User: The target is an acyl transferase from Nocardia.

Target sequence: MTRTTAATTPGETDDGSGSIERPPSGPAALPAAPTSDLPVVSPSVPAAGDHPPAGTAFPGEGIGGDAAEQLQQSVDAGHQPWRLDEDAVARAFVSGRFGWSQPTITHDGPYLAVATGPNGQRVSLQLSQPARKNNGGVWVVESGLWL

Starting minibinder: NYSYEAKAVERFILRYFDRARENGDIKIRDILSFLKYFYGLIPSDSLKRKIKELVKDRIKISDDEEAIEELKKLINQ

Predicted starting complex, target first:
Amino acid sequence: MTRTTAATTPGETDDGSGSIERPPSGPAALPAAPTSDLPVVSPSVPAAGDHPPAGTAFPGEGIGGDAAEQLQQSVDAGHQPWRLDEDAVARAFVSGRFGWSQPTITHDGPYLAVATGPNGQRVSLQLSQPARKNNGGVWVVESGLWL
Amino acid sequence: NYSYEAKAVERFILRYFDRARENGDIKIRDILSFLKYFYGLIPSDSLKRKIKELVKDRIKISDDEEAIEELKKLINQ
């Protein structure tokens, strides 16, 4: 079987930028979006203090399936007890994803948290329990949106 | 571009309403708080229309009149 992959890593390869591969991660075409601007249009977040335009969506932790079950078992064994607390999960998420040092979490009901960062940035997060539901189930951030 | 990003935003918002329909824990006051952040930022008229219909459905079964009036002001401005 002649491997295809070999050459296949559609990657951009060395050409360095070439292009796509980003199939990756981001060009115009695709990616994310280019779409023309996507874009994100983003205001070039980075320059704006790490604040994408309001309405910009982003993925959550991506924890499901076997990983969710493994996380649940680890938490059942006493690791990461903060996973049982929605607000703690939201704080850990924005601290890890955005570097916010002391985020404030407002929780106006189940499954949704609004996190506020140190420069007034805000995101809305949807939370879920991907393994066990109810008491004892671990929480994860499923997705988010900039405000 | 629009199709990708708009679909991500649409999915985020509609997922919340799916939970609200499936889960009695989300009340109309919670929906009001959610839409205060998102409604005016939605770039798609078709999504706004869909959200208005979902909101109308929830208003019919809610008795929180203050939240209902605020929500109507928000989506009908």

Expert: All structures and binding changes here are computed predictions, unconfirmed by measurement.

User: The first trial pairs N1E with L41F. Binder Asn1 has no steady contact, and Leu41 grazes target Gly55. How would these mutations change the interaction?

Expert: They are predicted to leave it about the same, so the starting design remains the reference. Phe41 rests against target Ala54 and Leu147, but lost contacts with Tyr111 and Val114 may offset that.

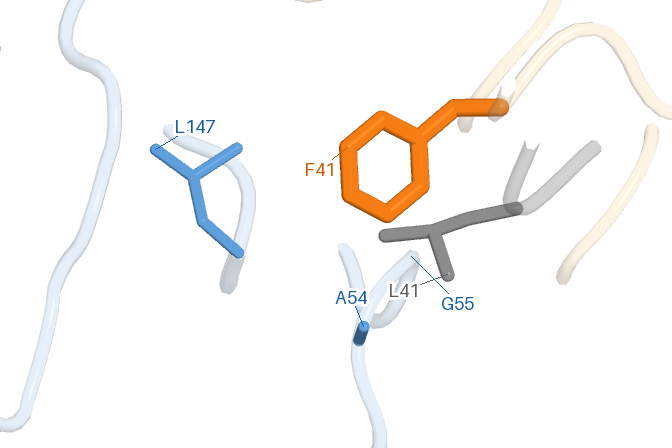
L41F beside target Ala54, Gly55 and Leu147, with the old side chain gray, the new orange and target residues blue. Each close-up shows one of several predicted models, with close polar atoms joined by dashes; only those that persist from model to model count as bonds in the text.

User: Binder Ile26 lies against target Pro110 and Tyr111, while binder Asp57 has no steady partner. With I26V and D57N, would the complex be more or less stable?

Expert: Less stable, by prediction, with no reliable pose. Valine may be too short to cover that loop, though the mutations aren't separated.

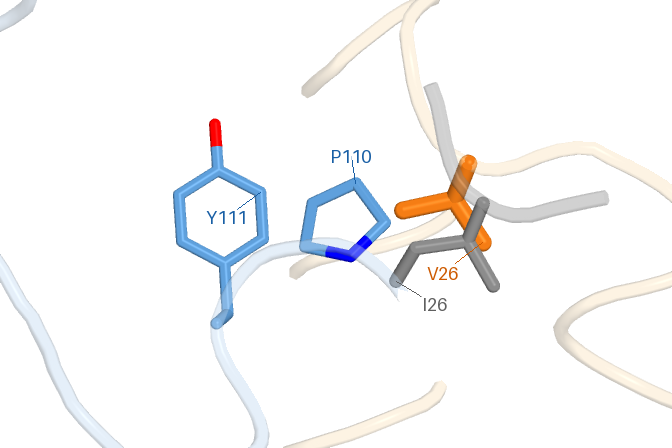
I26V beside target Pro110 and Tyr111.

User: Binder Phe12 contacts target Ser124, Gln126, Gly144 and Leu145. Is binding worse after F12I?

Expert: Yes, it is predicted to be worse. The pose is uncertain, but branched isoleucine probably cannot cover these strands as a flat ring does.

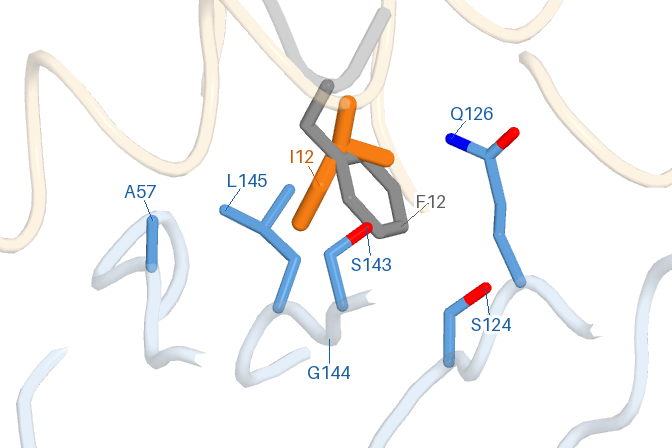
F12I, laid onto the reference pose, near target Ser124, Gln126 and Leu145.

User: Binder Phe38 sits against target Ser124, Leu145 and Leu147. Does the F38W variant bind less or more avidly?

Expert: Less avidly, as computed. No dependable pose emerges; tryptophan may be too bulky for this patch.

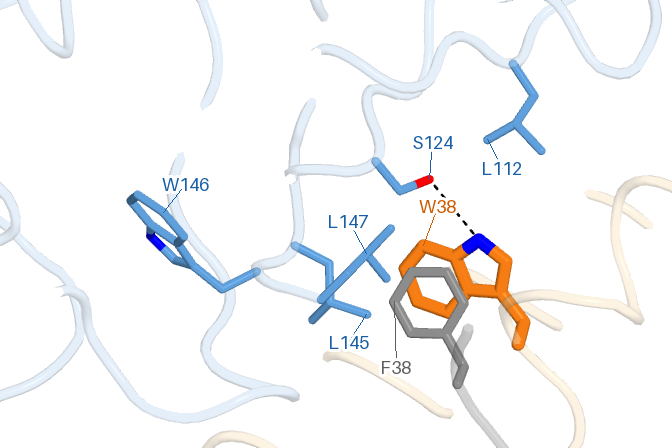
F38W near target Ser124, Leu145 and Leu147.

User: Next come R19L and L41Y. Binder Arg19 touches target Tyr111 and Ser128, hydrogen-bonds to Leu127's backbone and salt-bridges Glu142; binder Leu41 grazes target Gly55. Is this variant predicted to be better?

Expert: No, predicted worse, with an unresolved pose. Leucine cannot make arginine's polar bonds, a plausible cause, although Tyr41 may contribute.

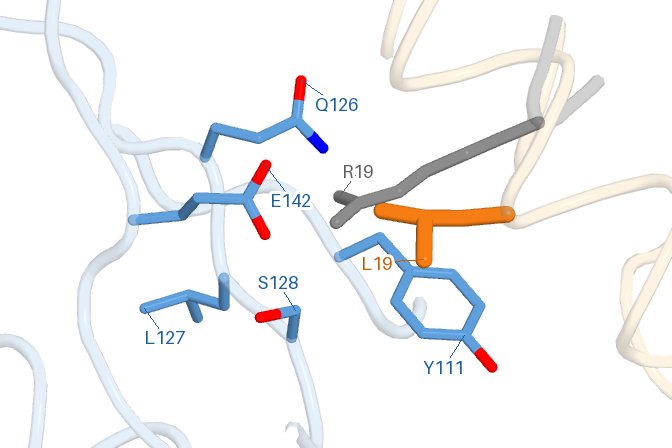
R19L near target Tyr111, Leu127 and Glu142.

User: Binder Phe34, on helix 2, leans on target Leu112. How would F34D change the interaction?

Expert: It is expected to weaken it. There is no trustworthy pose, but a charged aspartate is probably a poor partner for hydrophobic leucine.

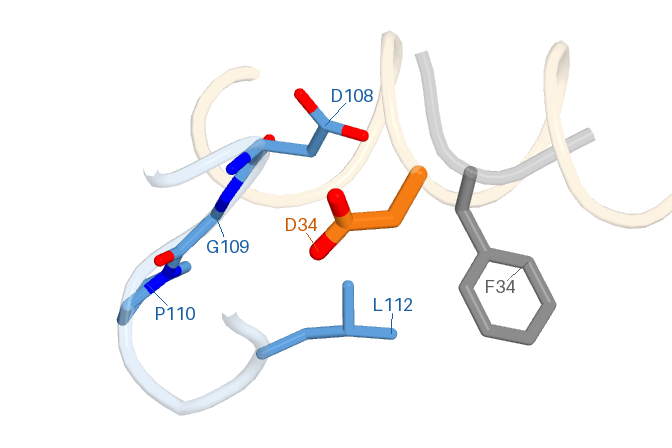
F34D near target Asp108 and Leu112.

User: With N1G, at the binder's terminal residue that lacks steady contacts, would the complex be more or less stable?

Expert: Less stable in the prediction, with no reliable pose. The contacts don't explain this.

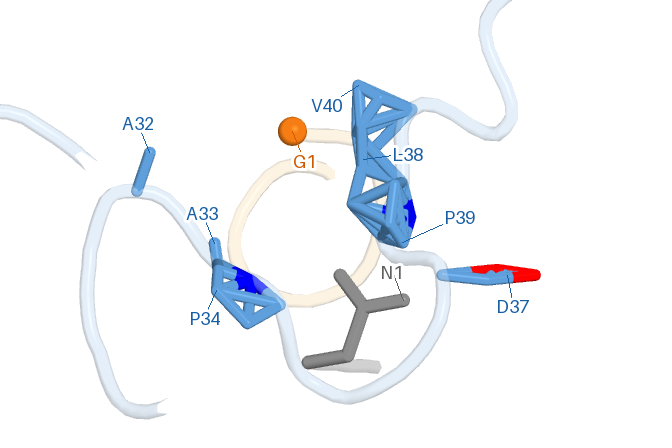
N1G, laid onto the reference pose, near target Pro34, Asp37 and Leu38.

User: Binder Phe12, on helix 1, covers target Ser124, Gln126, Gly144 and Leu145, and its backbone hydrogen-bonds to Gln126. Is binding worse after F12Y?

Expert: No, predicted binding is far better, and this becomes the reference. Tyr12 keeps those contacts, reaches target Ser143, and hydrogen-bonds to the Ser124 side chain and the backbones of Ser124, Leu125 and Gln126. Its hydroxyl likely anchors the ring to the strand, outweighing hydrogen bonds lost by binder Arg19 and Tyr37.

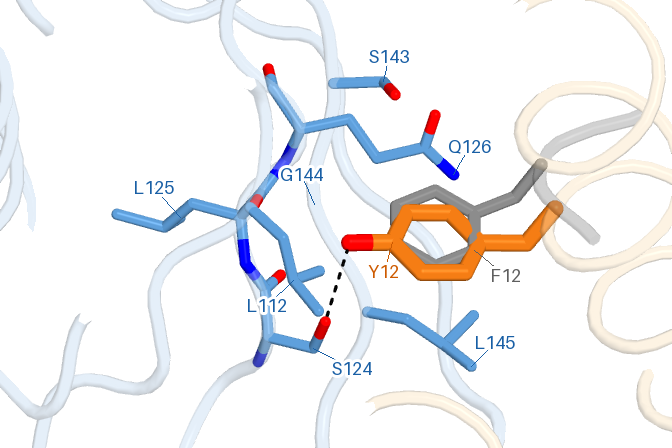
F12Y beside target Ser124, Leu125, Gln126 and Ser143.

User: Binder Glu5 grazes target Gly55, and binder Arg15 salt-bridges target Glu142. With E5Q and R15L, is binding less or more avid?

Expert: Less avid, as modelled. Gln5 only brushes the target. Leu15 touches target Gln126 and Glu142 but cannot pair charges, and binder Tyr12 loses a hydrogen bond. The missing salt bridge is a likely cause, though not isolated.

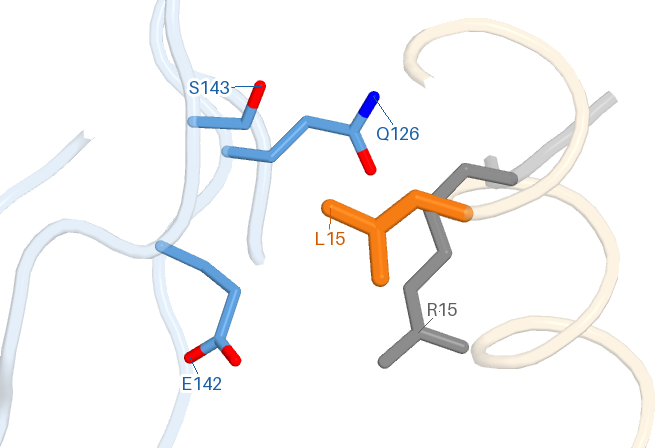
R15L near target Gln126, Glu142 and Ser143.

User: Binder loop residue Asn23 rests on target Tyr111 and hydrogen-bonds to it. Is N23D predicted to be better?

Expert: No, predicted worse. Asp23 hardly reaches Tyr111, and a hydrogen bond regained by binder Arg19 apparently doesn't compensate. The site may prefer a neutral amide, which can donate a hydrogen bond.

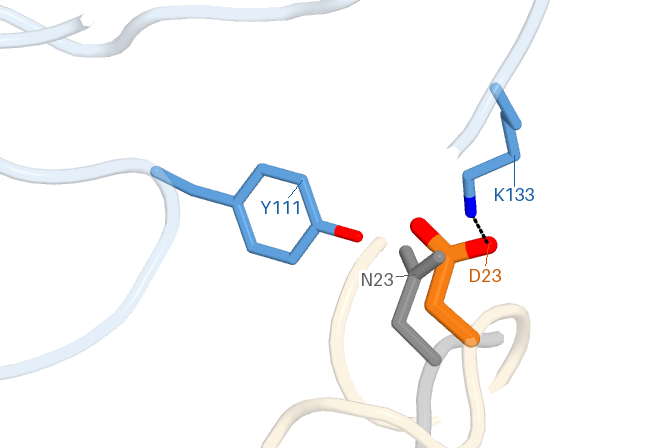
N23D near target Tyr111 and Lys133.

User: Binder Val9 contacts target Gly55 and Leu145, while binder Arg15 pairs with target Glu142. How would V9L with R15H change the interaction?

Expert: They are predicted to weaken it greatly. Leu9 keeps only Leu145, His15 makes no salt bridge, and binder Arg19 comes off target Tyr111. Short, mostly neutral histidine probably replaces arginine poorly, but either mutation could contribute.

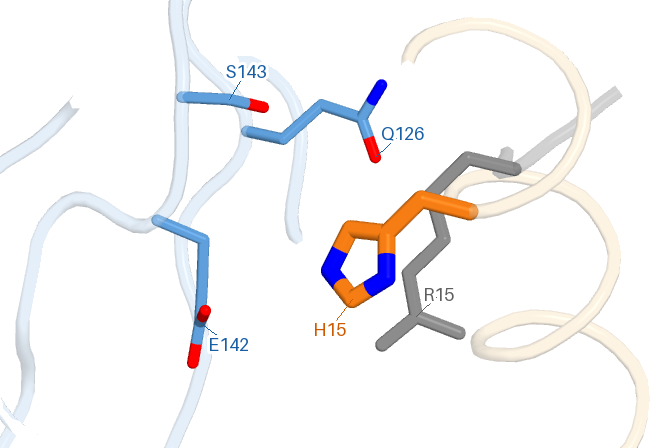
R15H near target Gln126, Glu142 and Ser143.

User: Binder Leu54, on helix 3, has no steady target contact. Would L54A make the complex more or less stable?

Expert: About equally stable, by prediction, so it isn't kept. Ala54 also stays off the interface, which likely explains this, although binder Tyr12 loses contact with target Ser143.

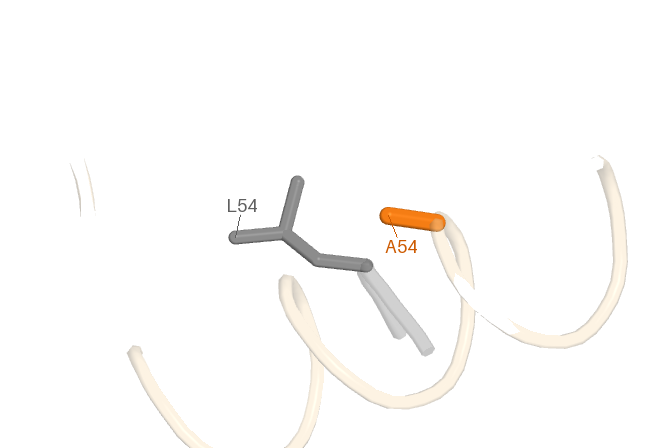
L54A, with no target residue close enough to draw.

User: Binder Arg19 now touches target Tyr111, hydrogen-bonds to Gln126 and salt-bridges Glu142. Is binding worse after R19K?

Expert: No, it is computed to be about the same, and arginine stays. Lys19 loses Tyr111 but keeps both polar links and bonds to target Leu127's backbone. A long, positive side chain seems to be what matters.

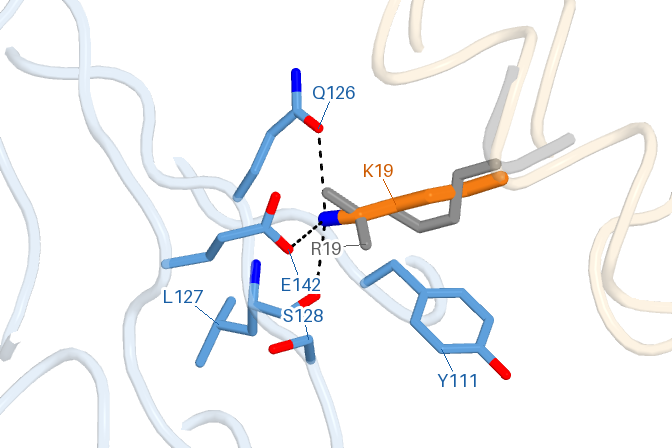
R19K near target Gln126, Leu127 and Glu142.

User: On binder helix 2, Asp30 skims target Asp108, Gly109 and Pro110, and binder Ser33 touches Asp108. Does the variant with D30H and S33A bind less or more avidly?

Expert: More avidly in the prediction, so both enter the reference. His30 settles against that loop, while Ala33 keeps the Asp108 contact. Closer packing and less negative charge near target Asp108 may help, though neither mutation is tested alone.

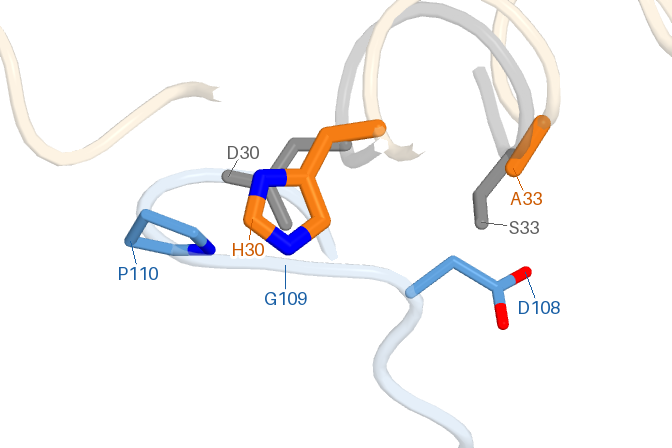
D30H and S33A beside target Asp108, Gly109 and Pro110.

User: Binder Tyr37 lies against target Val114 and Leu147. Is Y37L predicted to be better?

Expert: Yes, predicted better, and it joins the reference. Leu37 only brushes target Val114 and Arg122, so the contacts don't explain the gain.

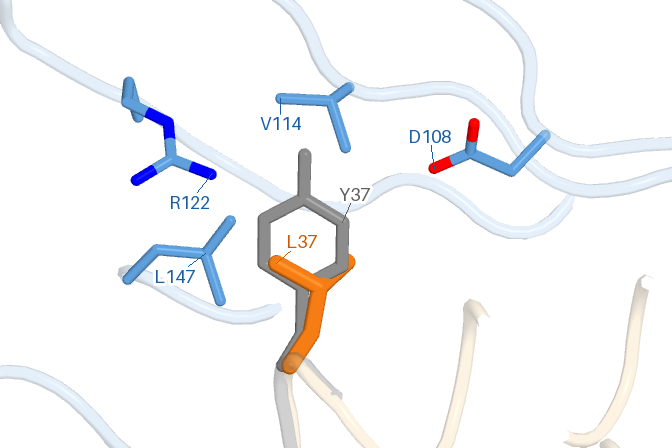
Y37L near target Val114, Arg122 and Leu147.

User: Binder Glu5 grazes target Gly55, and binder Phe38 contacts target Ser124, Leu145 and Leu147. How would E5R with F38V change the interaction?

Expert: They are expected to strengthen it, and both are kept. Arg5 and Val38 touch the target only lightly, but binder Leu37 now settles on target Val114 and Leu147, and binder Leu41 on target Gly55. The smaller valine may let helix 2 seat closer, though Arg5 could share the credit.

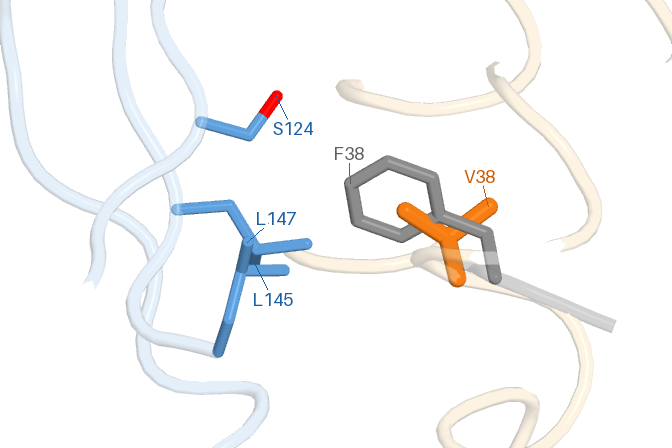
F38V near target Ser124, Leu145 and Leu147.

User: Binder Val9 now rests on target Gly55. Would V9I make the complex more or less stable?

Expert: About equally stable, as modelled, so valine stays. Ile9 keeps Gly55, and both it and binder Val38 gain contact with target Leu145, apparently to little effect.

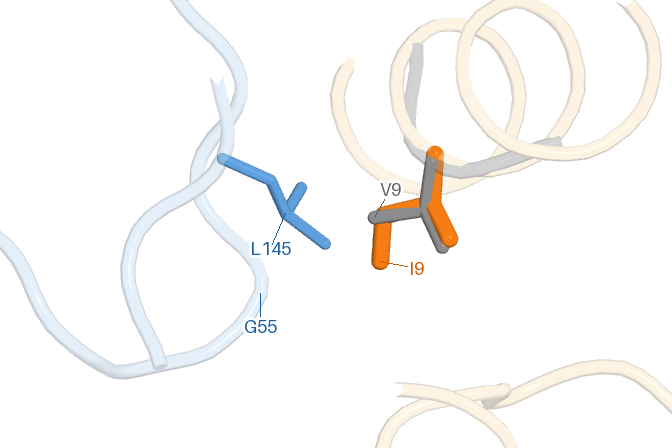
V9I beside target Gly55 and Leu145.

User: Binder Tyr12 hydrogen-bonds to target Ser124, Leu125 and Gln126 and covers Ser143 through Leu145; binder Ile26 touches target Tyr111. Is binding worse after Y12N with I26F?

Expert: Yes, predicted binding is far worse. Asn12 bonds to target Gln126 and Gly144's backbone but loses the Ser124 and Leu125 bonds and most of the packing. Phe26 still touches Tyr111, while binder Tyr16 and Arg19 lose contacts. Removing tyrosine's ring and hydroxyl is the likeliest cause, though Phe26 may contribute.

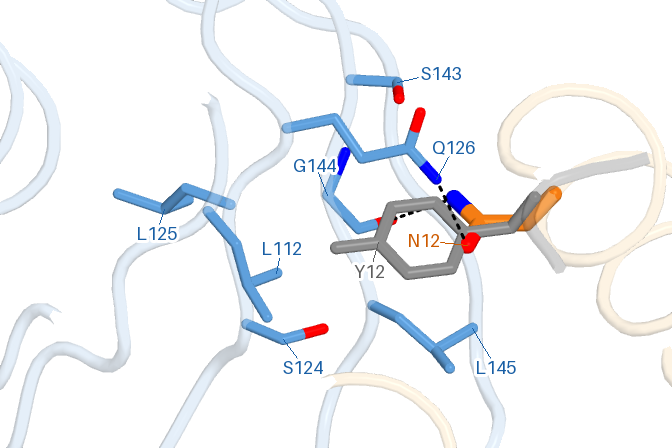
Y12N near target Ser124, Gln126, Gly144 and Leu145.

User: Which design is best overall, and what does this target want?

Expert: The best carries E5R, F12Y, D30H, S33A, Y37L and F38V. Its modelled interface is confident, and it is predicted to bind far better than the start.

Final sequence: NYSYRAKAVERYILRYFDRARENGDIKIRHILAFLKLVYGLIPSDSLKRKIKELVKDRIKISDDEEAIEELKKLINQ

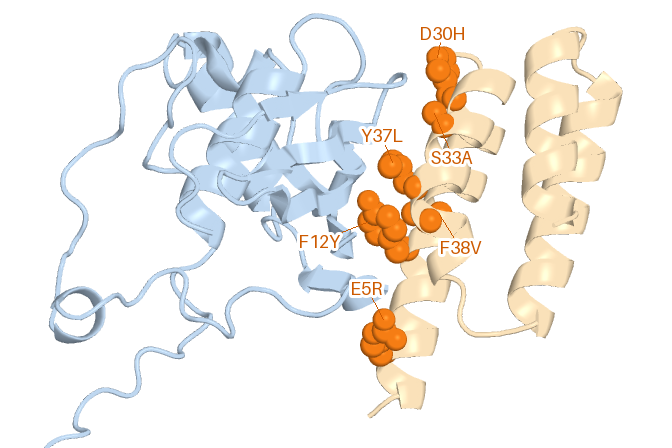
The final complex, with the target pale blue, the binder pale orange and the changed side chains as orange spheres.

Above all, the predictions favor tyrosine at binder position 12, with its ring across the target's strands and hydrogen bonds to Ser124 and Leu125. They favor positive charge facing target Glu142, from arginine at binder position 15 and arginine or lysine at 19, and they favor binder Asn23 and Ile26 beside target Tyr111.

On helix 2, they favor His30 with Ala33 against the target's Asp108 loop, Phe34 on target Leu112, and Leu37 on target Val114 and Leu147, alongside a compact Val38, seen only together with Arg5. They argue against losing the ring at binder position 12 or the charge at 15 or 19, against aspartate at 23 or 34, and against tryptophan at 38.